Side-chain substitutions in a minibinder against ribosomal protein L7Ae

The target is ribosomal protein L7Ae from Erysipelothrix.

Target sequence: MFDKQKMLNTLGLCQRGRKLVYGDELLPAITKNKVYAVVLADNASERTRKQIQDKCNTAGIPVIGGITREELSWSIGMTNRVAVGVSDRGFSKVFKSYLVERGDVVSE

Starting binder sequence: SESEEEVEEIMVEIIQKLLDLSQGPSPEIVEEIIKLFIKLYKIADENEDFADDYGEAIFEYMALFLELLLEKLEND

In silico complex, binder last:
């Protein structure tokens, strides 16, 4: 079963380790493969979700969901954040393992 | 490479134990984290490319570890 609290705690730890990319630097980082995973809020606008998903698909970067923008923002001590990129290979592997733990037959 | 995959597995273990440490005190987890850092050091001693590829990330895991330990002392 997906453990949302574990994912949120990992986001907080990742931010403390300075391994998150967000804001205006996110899309360039995806294009340049400077991030290895992206966490995208389920309730981001359809336009934002499509834009990020398309860029990540092109770059071969997994997109991880299952949380709201409010939860994402609070977990990293910020406001109004709908997406973050993970710039560390270790943390990225940890986030990817949450997709497997969700028990879904289809990975996002 | 085989060394690269091993290093990344150890990095994942360190992160998972740091997460556990952040949730509550555990002297056993602290010892385990220290042993994992020593293991990475031994790999780095044998592989010069290691420092260029992973050194910054590992340094930041150490800093995070020390910050978590300090917080437990200050909140005690």

All structures and binding effects described here are computed predictions, not measurements.

1. The first mutant combines E4->S, E8->D, I15->V and L64->F. In the starting binder, E4 forms a salt bridge with target R89 and E8 with target R89 and K93, while I15 packs against target G90, F91 and V94, and L64 against target L13 and R16. Computed binding is essentially unchanged, so the start remains the running best. S4 loses its bridge and V15 misses target G90, but D8 keeps its charge pairs and F64 adds target G17. Gains and losses may cancel.

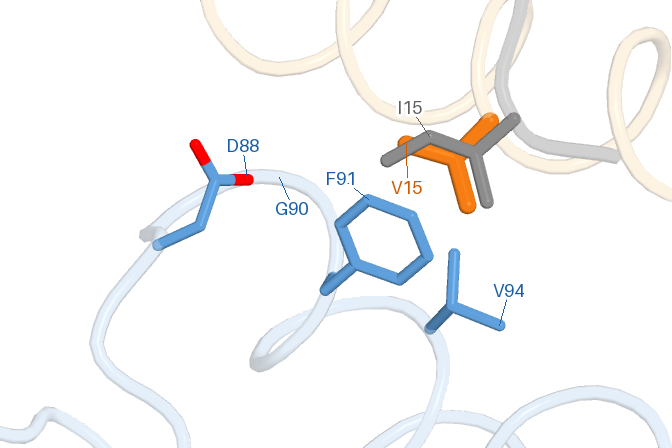
I15->V near target G90, F91 and V94, with the old side chain in gray, the new one in orange and target residues in blue. Throughout, dashed lines are the polar contacts of just the one model drawn; the text follows the consensus of the predictions, so the two can differ.

2. E4->K, E56->A, E60->D and L64->D alter the partner of target R89, two acids beside target K19, and the leucine on target L13 and R16. The mutant is expected to reduce affinity. D64 pairs with target K19 but abandons the leucine's packing, and K4 makes no lasting contact. A new salt bridge seems not to repay these losses.

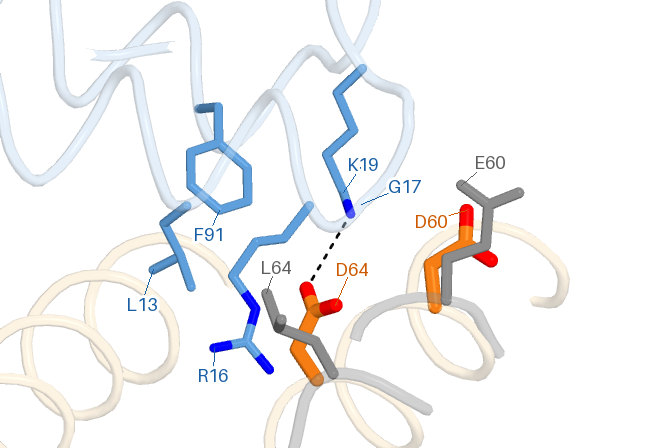
L64->D and E60->D near target L13, R16 and K19.

3. Y54->D and Y61->S replace two tyrosines in the binder's third helix. Y54 grazes target R89, while Y61 hydrogen-bonds to target D88 and packs against it and F91. Computed binding goes down sharply. Neither new residue holds a contact, and neighboring E60 and L64 lose their packing too. The ring at 61 probably anchors this helix, although its effect is not isolated.

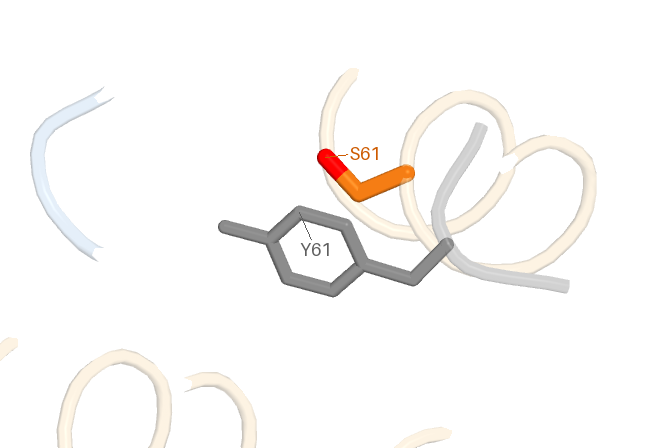
Y61->S, with the old binder laid onto the new pose and no target residue near enough to draw.

4. Among S3->L, V12->A, F37->L and Y54->W, only V12 is firmly engaged, on target G90, K93 and V94; Y54 brushes target R89. Predicted affinity holds steady, and the running best stays. A12 retains only target K93, while binder E9, L19 and L64 pick up packing, which may compensate for the smaller side chain.

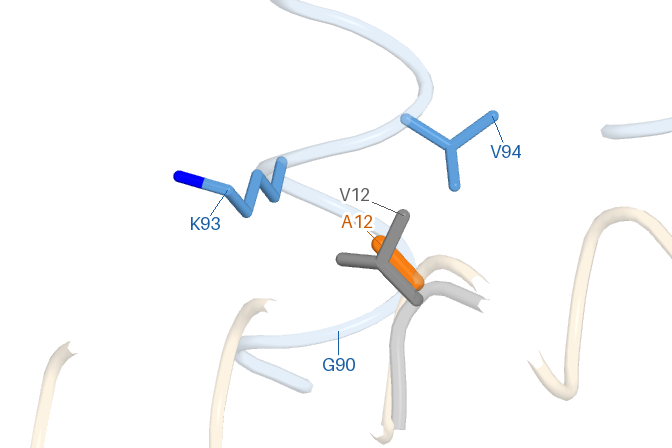
V12->A beside target G90, K93 and V94.

5. A57->V, E60->I, L64->F and L68->I all lie in the third helix. A57 and E60 sit by target K19, and L64 and, more loosely, L68 by target L13 and R16. The combination is predicted to impair binding severely. F64 spreads onto target G17 and F91, whereas V57 and I60 make only glancing contacts and I68 none. Since mutant 1 tolerates F64, suspicion falls on the three beta-branched residues, which suit helices less well; the contacts alone do not explain so large a drop.

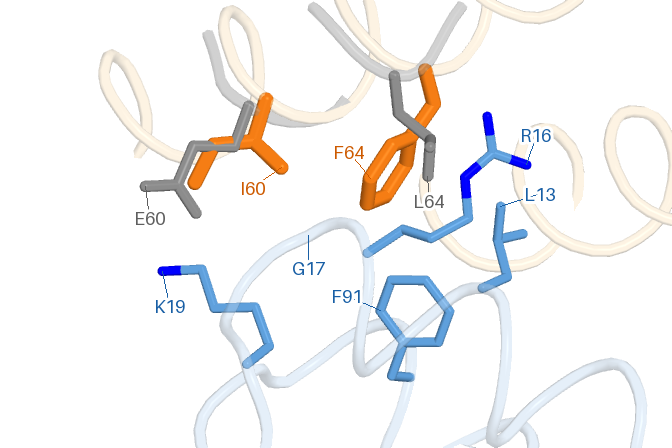
L64->F and E60->I near target L13, R16, G17, K19 and F91.

6. E56->A removes an acid skimming target K19, and Y61->F removes the hydroxyl bonded to target D88. Computed binding goes down. F61 still packs against target D88 and F91, but the hydrogen bond is gone, and binder M11, V12 and E60 shed contacts. The hydroxyl probably helps position the binder, though E56->A may share the blame.

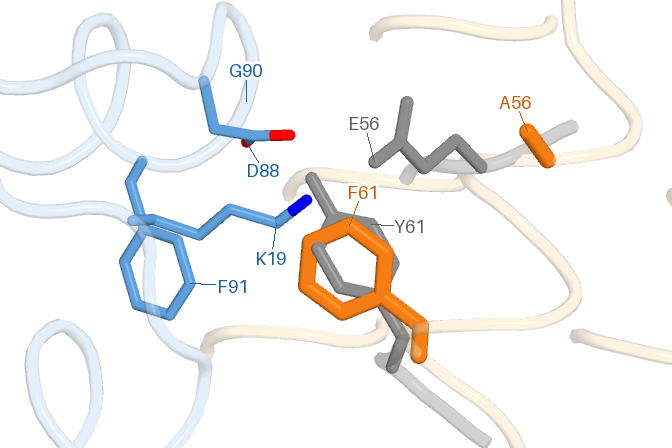
Y61->F and E56->A near target K19, D88 and F91.

7. E60->D shortens the acid resting on target K19, and E67->W replaces one at the fringe of target R16. No real change in affinity is expected, and neither is kept. D60 forms salt bridges with target R18 and K19, and W67 lies against target R16. Such exposed contacts may gain little over contact with water.

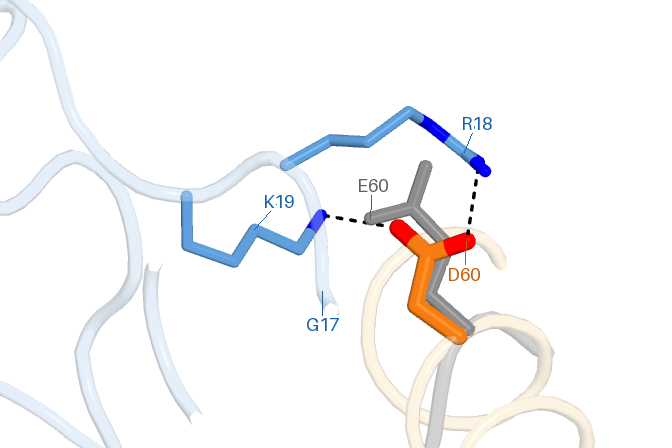
E60->D beside target G17, R18 and K19.

8. I15->W and L19->Y enlarge first-helix residues that touch target G90, F91 and V94, and target N9, respectively. A large fall in computed binding follows. The binder cannot be placed reliably, so its contacts are unknown. Plausibly, tryptophan is too bulky for the close approach to target G90.

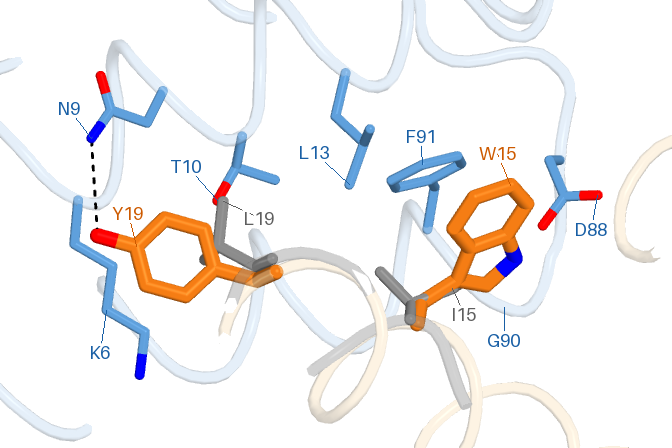
I15->W and L19->Y near target N9, L13, G90 and F91.

9. E4->Q, V12->N, Q16->K and L19->N change the first helix where it meets target R89 (E4), G90, K93 and V94 (V12), the edge of V94 (Q16) and N9 (L19). These substitutions are expected to reduce affinity greatly. No dependable binding geometry emerges. Polar groups likely suit this largely nonpolar face poorly, and K16 adds positive charge near an already basic surface.

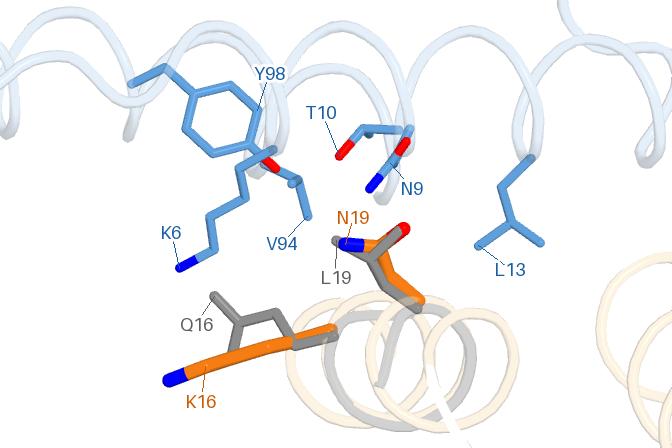
L19->N and Q16->K laid onto the earlier design's pose, near target N9, L13 and V94.

10. E8->D shortens the partner of target R89 and K93, and L19->F puts a ring where leucine meets target N9. The pair is predicted to impair binding. D8 keeps its bridges but stops packing on target R89, F19 adds target K6, and binder M11 leaves target G90. Mutant 1 tolerates D8, which points tentatively to a poorly fitting ring.

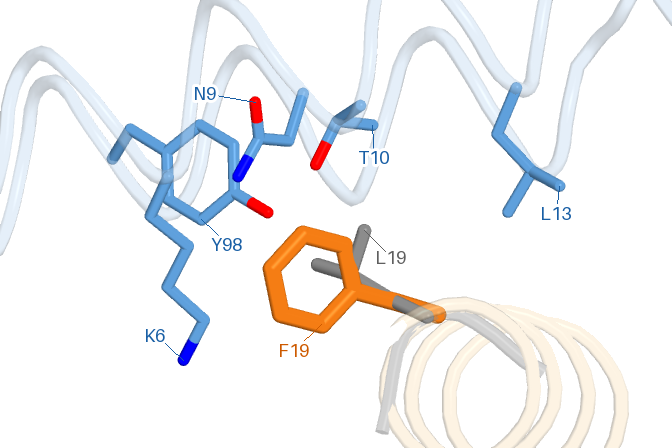
L19->F near target K6, N9, T10 and L13.

11. E8->S, I15->V, Q16->M and E71->W affect the salt bridges to target R89 and K93 (E8) and R16 (E71), and the packing around target F91 and V94 (I15 and, marginally, Q16). Computed binding goes down steeply. The binder shifts: S8 hydrogen-bonds to target D88 and the G90 backbone, V15 moves toward target L13, M16 meets target V94, and W71 has no stable partner. Losing charge pairs at opposite ends of the site may let the helices slide.

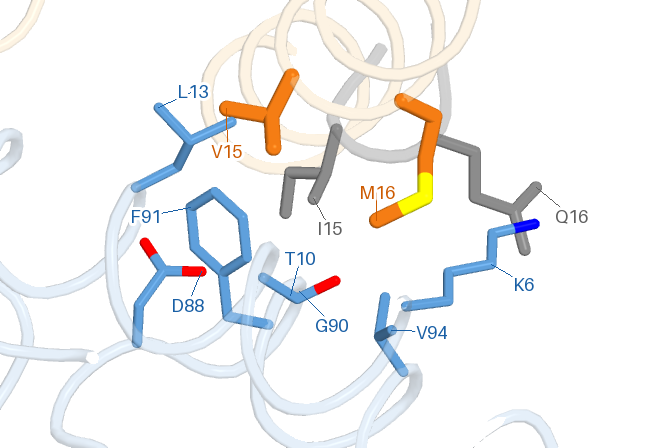
I15->V and Q16->M near target L13, F91 and V94.

12. The next mutant carries M11->S, L19->Y, L64->M and L68->M. M11 rests on target G90, L19 on target N9, and L64 and, weakly, L68 on target L13 and R16. Predicted affinity declines. Y19 reaches target K6, N9 and L13, and both methionines touch target L13, but S11 scarcely covers target G90 and M64 leaves target R16. Broader contact need not mean better fit. Y19 is modelled in place here, making W15 the likelier disruptor in mutant 8.

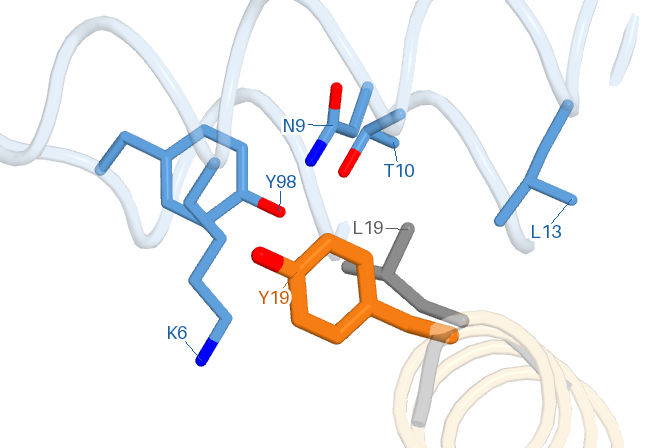
L19->Y near target K6, N9 and L13.

13. V12->A, Q16->L, D53->E and D76->Q come together. V12 lies on target G90, K93 and V94, Q16 just reaches target V94, and neither aspartate has a steady partner. The mutant is expected to enhance affinity and becomes the running best, with all four carried forward. L16 packs on target V94, which A12 vacates, and the longer E53 forms a salt bridge with target R89; Q76 stays clear. As A12 also appears in the neutral mutant 4, the nonpolar contact and new bridge are the likelier contributors.

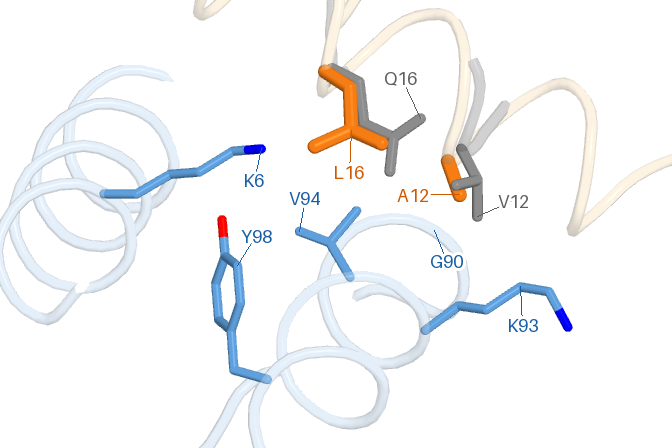
V12->A and Q16->L near target G90, K93 and V94.

14. In the new running best, L19 touches target K6, N9 and L13, and L64 touches target L13, R16 and G17. With L19->V and L64->Q, computed binding goes down. V19 reaches only target T10, while Q64 stays on target L13 and hydrogen-bonds to its backbone but gives up R16 and G17. Reduced nonpolar cover around target L13 is the probable cost.

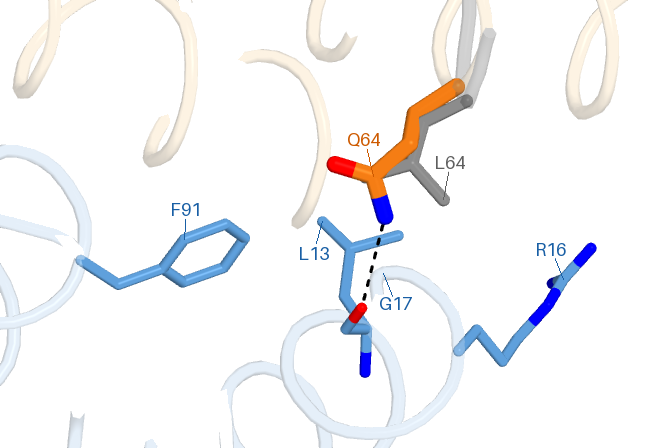
L64->Q beside target L13, R16 and G17.

15. P25->L changes a loop residue with no target contact, and E60->L replaces an acid now paired with target R18 and lying against target K19. The mutant is predicted to improve binding, and both substitutions enter the running best. L60 packs on target G17 and K19, binder Y61 gains a hydrogen bond to the target G90 backbone, and L64 moves from target G17 to F91. Leucine may seat the helix better than the acid or the isoleucine of mutant 5, though an indirect effect of L25 remains possible.

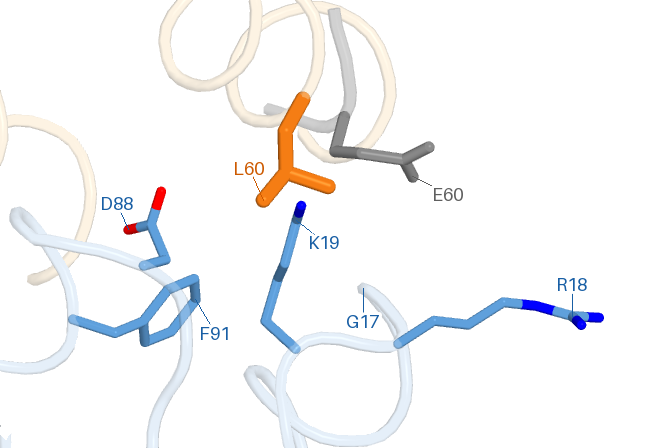
E60->L beside target G17, R18 and K19.

16. Y54->W and L68->V alter residues in light contact with target R89 and with target L13 and R16, respectively. Computed binding hardly moves, and the running best is retained. W54 packs on target R89, and V68 only brushes target R16, suggesting that these rim positions matter little.

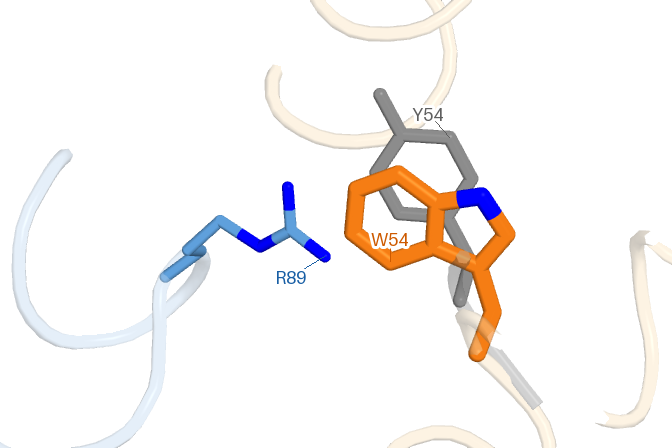
Y54->W beside target R89.

17. E9->D shortens a residue packed against target K93, and Y41->E changes a second-helix residue away from the interface. Affinity is predicted to stay about level, so neither is adopted. D9 trades packing for a salt bridge with target K93, apparently an even exchange.

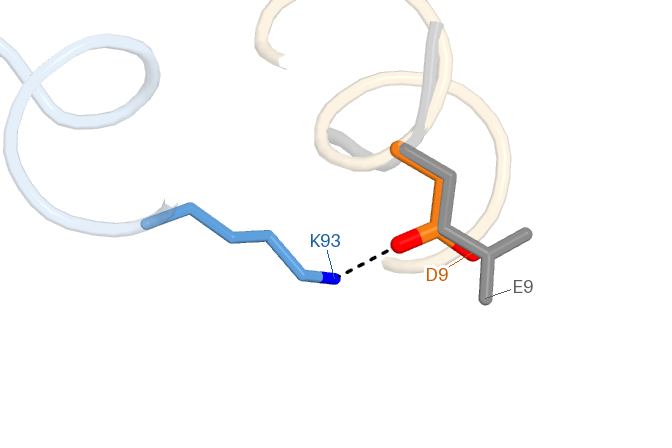
E9->D beside target K93.

The best design overall is mutant 15, which carries V12->A, Q16->L, P25->L, D53->E, E60->L and D76->Q. It has a confidently modelled interface and is predicted to bind better than the start.

Final binder sequence: SESEEEVEEIMAEIILKLLDLSQGLSPEIVEEIIKLFIKLYKIADENEDFADEYGEAIFLYMALFLELLLEKLENQ

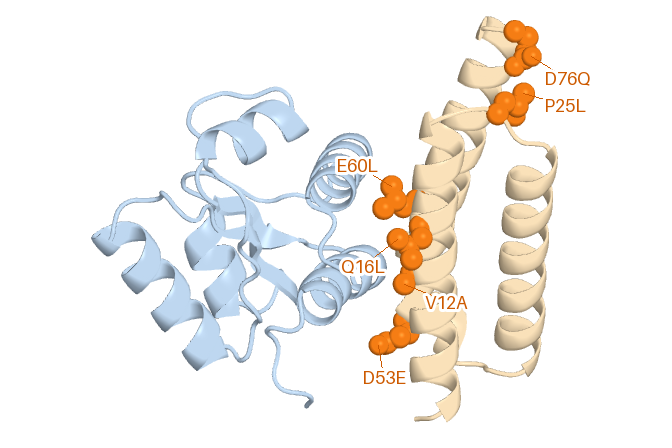
The final complex, with the target pale blue, the binder pale orange and side chains that differ from the start as orange spheres.

For this target, the predictions favor medium-sized aliphatic side chains over the patch formed by target L13, G17, G90, F91 and V94. The binder supplies these as M11, I15, L16 and L19 on its first helix and L60 and L64 on its third, with alanine sufficient at 12. Tyrosine is favored at binder position 61, where it both packs on target F91 and hydrogen-bonds to target D88. Around this core, glutamates suit the basic rim: binder E8 and E53 pair with target R89, E56 with target K19, and E67 and E71 with target R16.

The predictions disfavor great bulk at binder position 15, rings or shorter residues at 19, polar residues at 64, loss of the tyrosine at 61, several beta-branched substitutions together in the third helix, and removal of the acids at both 8 and 71. Additional salt bridges alone promise little. Because every mutant combines substitutions, each preference for a single position remains an inference.